# Designing a nanobody against a loop-rich face of a neurotrypsin-like protein

How does a binder grip a surface made almost entirely of loops? At this site on neurotrypsin-like isoform X2 from Dreissena polymorpha, one stretch mixes aspartates with nonpolar residues, while another sets aromatic rings among glycines and a proline. A binder must cover the greasy patches while leaving partners for the charges and backbone groups it shields from water.

The structures and binding outcomes described here are all computational predictions, not experimental measurements.

The target sequence, possibly a single domain of the protein, is: MKIFSDIIMADLADNCVAKGNIRLCNGSNSSSGRVEVLINGQWGTVCDDSWNEACAQVTCRMFGFTNGSGVSQAYFGPGFGQILMDDTLCSGNETSLFDVTYTSTHNCNHQEDSGVNCFDN

The starting nanobody (VHH) is: QVQLQESGGGLVQPGGSLRLSCAASGSVSSIDMTGWYRQPPGKQREWVATIDSDGTLYYADSVKGRFAISRDNAKNTVYLQMNDLKPEDTAVYYCNARWEEGESWGQGTQVTVSS

Structure prediction before any mutation:
Amino acid sequence: MKIFSDIIMADLADNCVAKGNIRLCNGSNSSSGRVEVLINGQWGTVCDDSWNEACAQVTCRMFGFTNGSGVSQAYFGPGFGQILMDDTLCSGNETSLFDVTYTSTHNCNHQEDSGVNCFDN
Amino acid sequence: QVQLQESGGGLVQPGGSLRLSCAASGSVSSIDMTGWYRQPPGKQREWVATIDSDGTLYYADSVKGRFAISRDNAKNTVYLQMNDLKPEDTAVYYCNARWEEGESWGQGTQVTVSS
């Protein structure tokens, strides 16, 4: 009988639910987590500078929820690797977080990683 | 290459305490973050606590004020002190270490909180 211990031992630490180029990691369920984005073949996090309720709503709609609230200061734990978005300027009407104005030039660290709690009204 | 070994799990009554240990060997100077995760029966693995290389501590909301993560660099060991344990803390607890190009997991240690 073959043991799957190597596969289990090699699993990524964060429990992520992805939808295309965006994922929620380390949430207590599939409706919450640290927000990560896939840009140029790399997953990375979003700095919580300017992360607000409008950004959370845009993000949560991408996962099929009608609404959401934002969390900051690595509420769902720190990510690893690059921080790919900062100063996200969300109106709340965008269909994708990738359509908002943001910068990739920042001095953030992973203590500043953004997250969401998604819900339906 | 980093190997991790957890210990310290067991059976404890509600309100009790346990201390988990995660001993690291191999290329331990490369570790950027060490964290504790747990998998309750029938549920997904969930994050519990993290200590980074700068010594910054991070906790899941469900364990704040009850659990404390710490590190002994002389022993290459990270600890999770678990106080005021509740039945919902019952899970297999895993240690994870991450560095720029990889991660390692321990084999897990069972914690059971039951009267």

Numbering is sequential along each chain and follows no antibody scheme.

## The starting interface

The nanobody's framework takes a direct part. Its Tyr37 hydrogen-bonds to target Asp14, Arg45 to the backbone of Leu12 and Ala13, and Asp61 to Tyr75, while Trp47 lies against Asn26, Phe76 and Gly77. CDR1 and CDR2 cover the target's Pro78, Phe80 and Gln111, and CDR3 reaches Asp14. Each design makes replacements in the current lead, initially this nanobody, and is judged against it.

## CDR3 and the acidic loop

The first design combines D32F, R98V and E103W, and the modelled interface deteriorates sharply. In the lead, binder Asp32 rests against target Phe80, Arg98 forms a salt bridge with Asp14, and Glu103 grazes the stretch from Ala10 to Ala13. Valine cannot keep the salt bridge, and tryptophan adds bulk beside the loop. No reliable pose emerges, however, so the new contacts are unknown and no single replacement can be blamed.

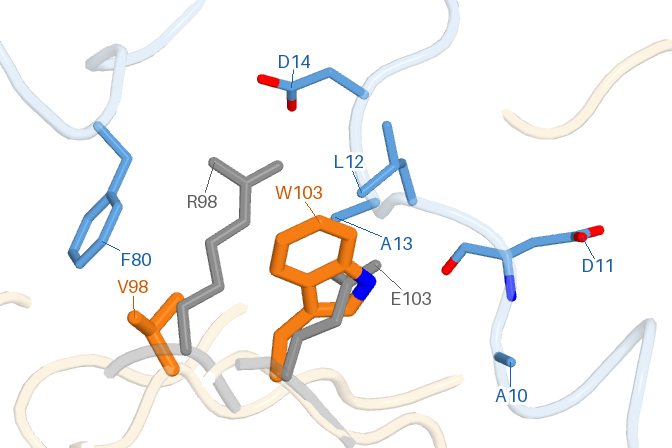
E103W and R98V, laid onto the lead's pose near target Ala10 to Asp14 and Phe80, with old side chains gray, new ones orange and target residues blue. Only one of the repeated predictions is pictured each time, with dashes for its possible hydrogen bonds; the text follows the consensus of the predictions, so the two can differ.

Y58F, N96S and R98N together are strongly disfavored by the calculation. Binder Tyr58 in CDR2 normally lies against target Ala74, Pro78 and Gln111, and Asn96 skims Ala13. Phenylalanine keeps the ring without its hydroxyl, while asparagine at 98 gives up arginine's reach and charge. The complex cannot be placed with confidence, and these effects remain entangled.

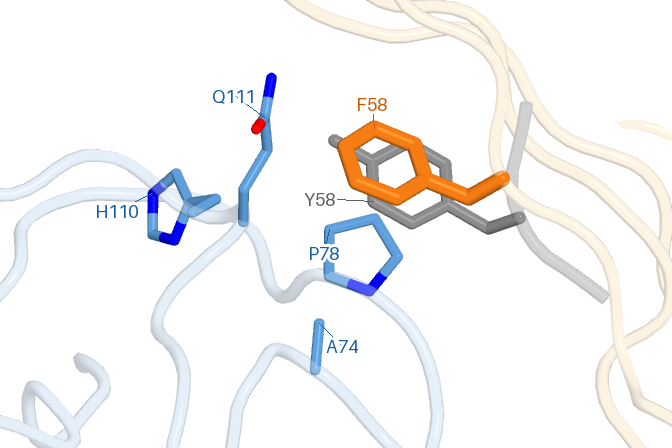
Y58F beside target Ala74, Pro78, His110 and Gln111.

Combining M33F, E100D and E103P is predicted to impair binding severely. Binder Met33 meets target Pro78 in the lead, whereas Glu100 only brushes Phe80. The design stiffens the first side chain, shortens the second and puts proline into CDR3, and it yields no trustworthy pose.

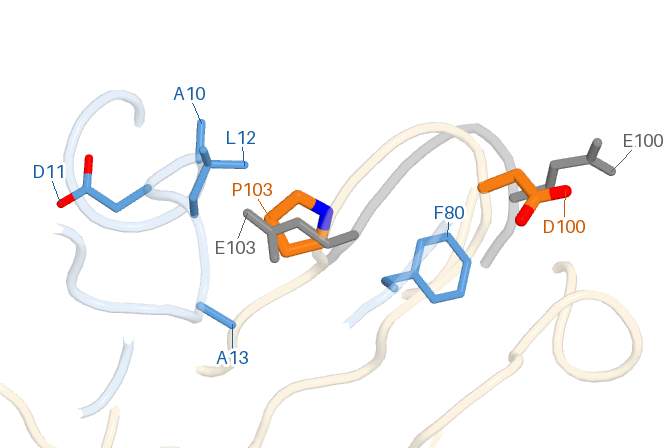
E103P and E100D, laid onto the lead's pose near target Ala10 to Ala13 and Phe80.

With E103P alone, the modelled interface again deteriorates greatly and the pose is uncertain. This replacement is therefore enough to cause a large loss, although binder Glu103 makes only glancing contact with target Ala10 to Ala13. Proline removes a backbone NH and restricts the chain, so it may distort CDR3. Losing the glutamate side chain could also matter.

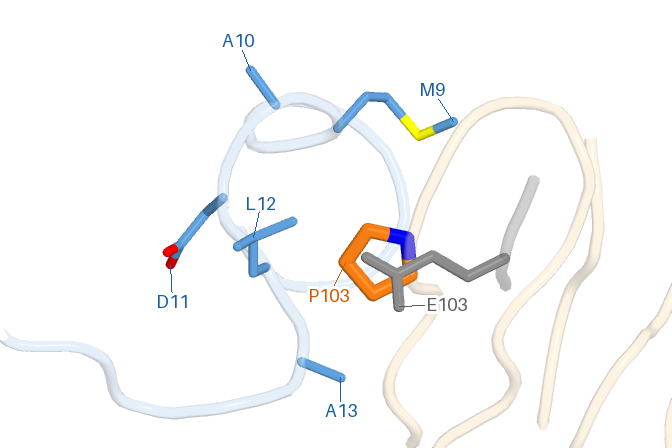
E103P beside target Met9 to Ala13.

## CDR1, CDR2 and the aromatic loop

The next design carries D32E, M33L and T56I, and the modelled interface improves. Binder Glu32 keeps the contact with target Phe80, and Leu33 lies against that ring where methionine met Pro78. Ile56 stays against Gln111 but gives up threonine's hydrogen bond. Elsewhere, binder Trp105 loses its contact with target Met9.

Better nonpolar coverage of Phe80 is a plausible reason for the gain, though the credit cannot be divided. All three replacements enter the current lead. In its model, binder Arg98 also touches Phe80, and Glu103 lies against Leu12 and hydrogen-bonds to the Ala13 backbone.

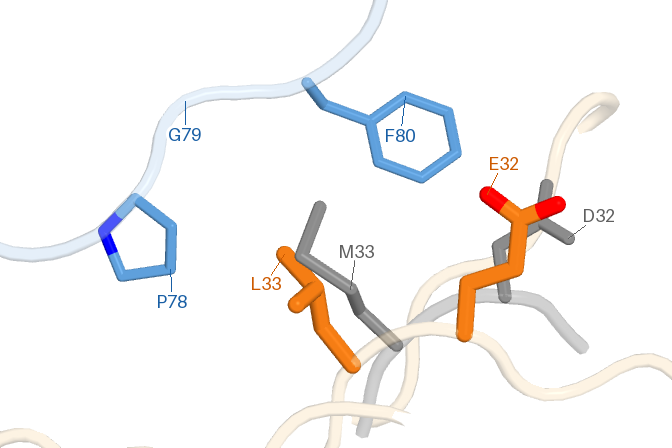
M33L and D32E beside target Pro78, Gly79 and Phe80.

E32L, I56V and N96W are heavily disfavored as a set, with no dependable pose. They remove a binder charge beside target Phe80, trim the side chain against Gln111, and put a large ring where asparagine skimmed Ala13. Crowding by tryptophan is one possibility, but it is not tested separately.

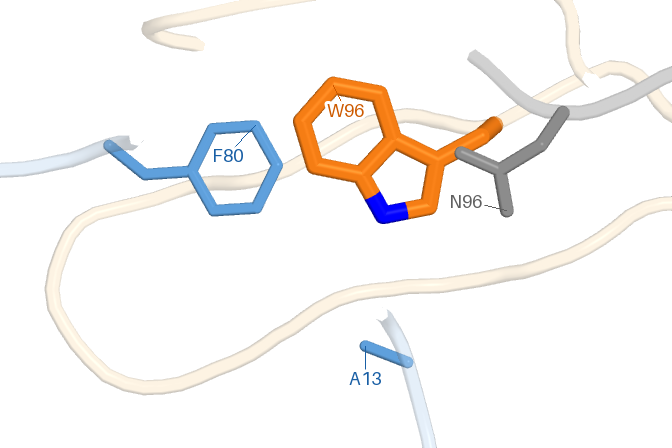
N96W beside target Ala13 and Phe80.

The calculation strongly disfavors L33S with I56V and E103L, and finds no convincing placement. Serine and valine offer less surface to target Phe80 and Gln111, respectively. Leucine at binder position 103 might suit target Leu12, but its side chain cannot hydrogen-bond. Any mixture of these changes could contribute.

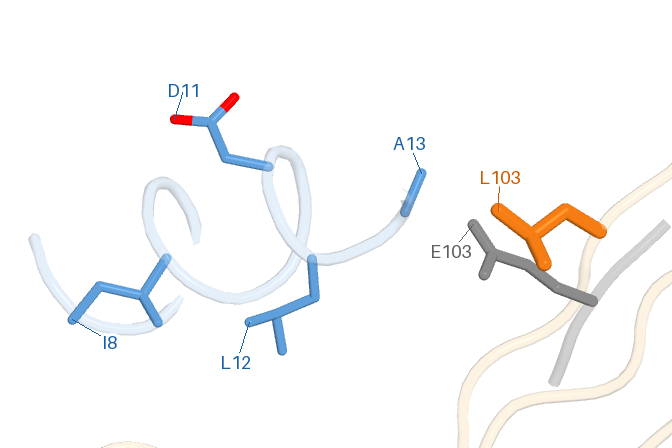
E103L beside target Ile8, Asp11, Leu12 and Ala13.

Y58V on its own is predicted to impair binding greatly. The binder's tyrosine spans target Ala74, Pro78 and Gln111, and without it the pose becomes unreliable. Valine is nonpolar but short and branched, so the likely lesson is that this patch needs reach and a broad face. Aromatic rings commonly stack well against proline.

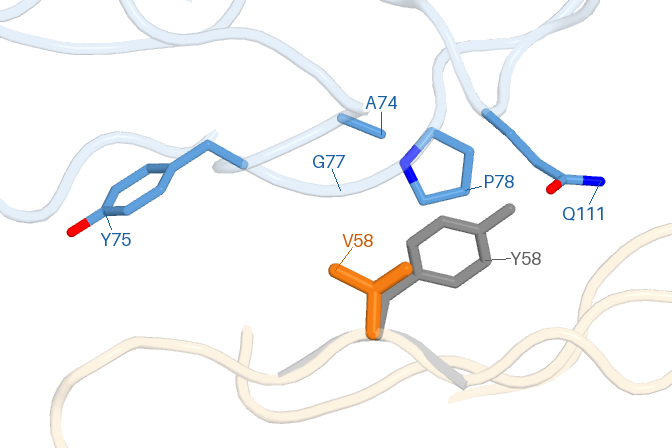
Y58V, laid onto the lead's pose near target Ala74, Tyr75, Gly77, Pro78 and Gln111.

When E32Q, Y58R and R98V are combined, the modelled interface deteriorates drastically. The binder loses a charge beside target Phe80, the ring over Pro78, and the arginine that reaches both Asp14 and Phe80. With no settled pose, their separate effects cannot be read.

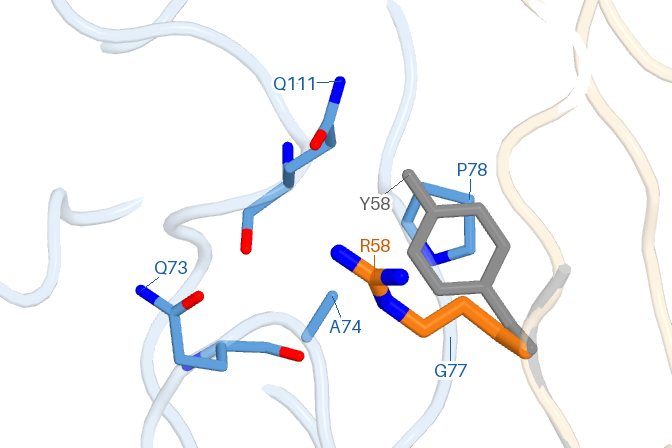
Y58R, laid onto the lead's pose near target Gln73, Ala74, Gly77, Pro78 and Gln111.

The single replacement L33N is disfavored by the calculation. The binder's asparagine still lies against target Phe80, so the contact survives while its chemistry changes. An amide is close to leucine in size, but it probably pays more to leave water and gains less from the ring.

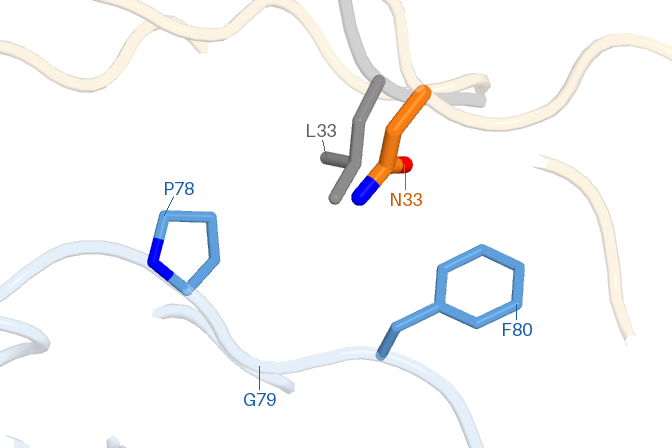
L33N beside target Pro78, Gly79 and Phe80.

L33S alone is also predicted to impair binding. The binder's small, polar serine hardly reaches target Phe80, which supports the inference that position 33 should supply nonpolar surface. The loss is less severe than when I56V and E103L accompanied it, so one or both of those replacements evidently added to that result.

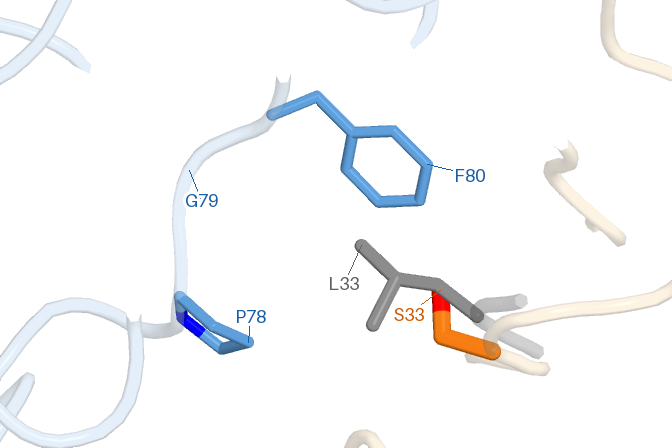
L33S beside target Pro78, Gly79 and Phe80.

With Y58W, the modelled interface deteriorates. Tryptophan retains the contacts with target Ala74, Pro78 and Gln111 and adds Gly77, but binder Arg45 loses a backbone hydrogen bond to target Asn15. The larger ring may shift the nanobody enough to disturb that distant contact. It fares better than valine, consistent with a preference for a ring, yet touching more of the target does not guarantee a gain.

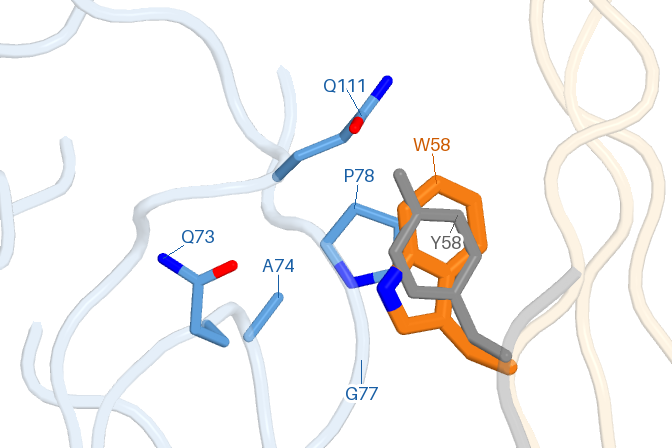
Y58W beside target Gln73, Ala74, Gly77, Pro78 and Gln111.

## The base of CDR3 and the CDR2 contacts

N96D is predicted to improve binding. Where the binder's asparagine only skimmed target Ala13, aspartate sits against it, while the salt bridge from binder Arg98 to target Asp14 disappears. A closer fit may help, but these contacts do not really explain why an added negative charge is favored near an acidic loop. The result does show that the salt bridge is dispensable in this model. Asp96 joins the current lead.

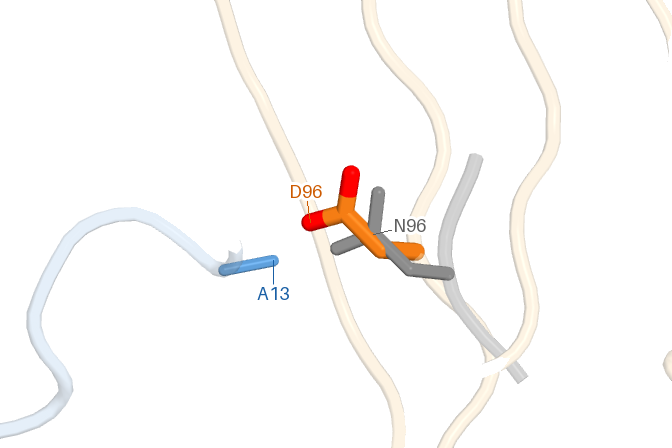
N96D beside target Ala13.

I56Y, R98I and W99V together make the modelled interface deteriorate sharply, leaving no credible pose. In the lead, binder Ile56 meets target Gln111, Arg98 lies against Phe80, and Trp99 grazes the same ring. Arg98 has no salt bridge to lose here, so its coverage of Phe80 or its role in shaping CDR3 may matter. The other two replacements could equally be responsible.

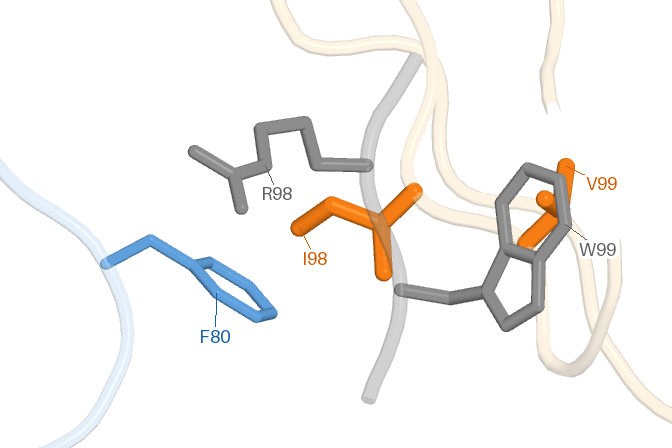
R98I and W99V, laid onto the lead's pose near target Phe80.

A design with Y58N, Y59H and W99H is strongly disfavored, and its placement is unresolved. Binder Tyr59 and Trp99 make only light contact with target Tyr75 and Phe80, respectively, whereas Tyr58 covers the patch around Pro78. Losing that ring fits the valine result, although the histidines may contribute too.

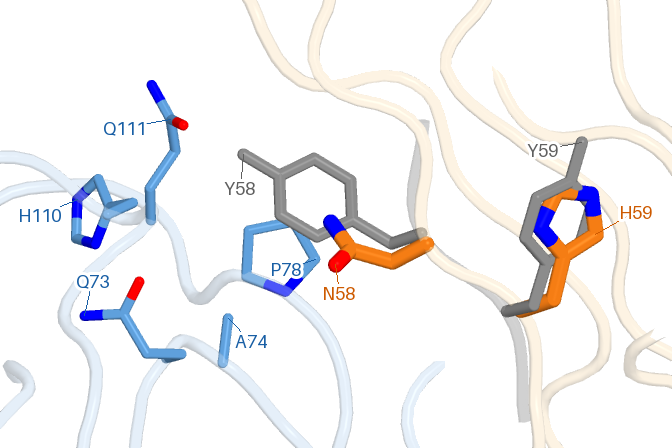
Y58N and Y59H, laid onto the lead's pose near target Gln73, Ala74, Pro78, His110 and Gln111.

Y58E by itself is predicted to impair binding severely, again without a reliable pose. Glutamate is longer than valine, but it brings a flexible, charged side chain to target Ala74, Pro78 and Gln111. Among the single replacements at binder position 58, only the aromatic one keeps a credible complex, and none matches tyrosine.

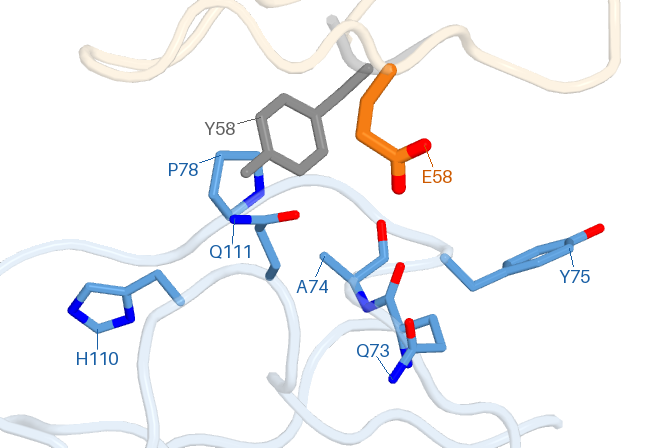
Y58E, laid onto the lead's pose near target Gln73, Ala74, Tyr75, Pro78, His110 and Gln111.

## What this target wants

The best design carries D32E, M33L, T56I and N96D. The calculation favors it by a large margin over the starting nanobody, although its interface is predicted with only moderate confidence.

Its sequence is: QVQLQESGGGLVQPGGSLRLSCAASGSVSSIELTGWYRQPPGKQREWVATIDSDGILYYADSVKGRFAISRDNAKNTVYLQMNDLKPEDTAVYYCDARWEEGESWGQGTQVTVSS

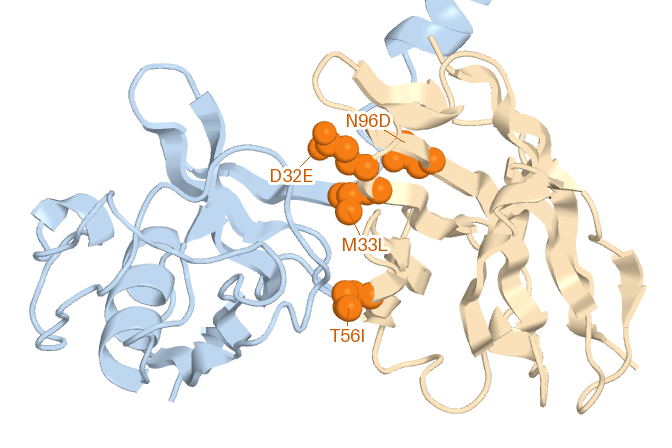
The final complex, with the target pale blue, the binder pale orange and side chains that differ from the start as orange spheres.

Along the target's aromatic loop, the predictions favor fitted nonpolar coverage. Binder position 58 prefers tyrosine across Ala74, Pro78 and Gln111. Position 33 prefers leucine, which touches both Pro78 and Phe80 in the final model, over asparagine or serine. Binder Glu32 beside Phe80 and Ile56 against Gln111 are supported only as part of a combination. Arg98 also covers Phe80, and every design replacing it fares badly, though always with other changes present.

Along the acidic loop, the predictions favor aspartate at binder position 96, against target Ala13. They also support keeping Glu103, which touches Leu12 and hydrogen-bonds to the Ala13 backbone. The framework supplies further hydrogen bonds, from binder Tyr37 to Asp14, Gln44 to Asn15, Arg45 to the loop backbone and Asp61 to Tyr75, while Trp47 covers Asn26, Phe76 and Gly77. These framework residues are never varied, so their importance is inferred from contacts alone.

The calculations argue against proline at binder position 103, small polar side chains at 33, and valine, glutamate or the bulkier tryptophan at 58. They favor a binder that covers Pro78 and Phe80 with well-sized side chains while keeping hydrogen bonds to the acidic loop.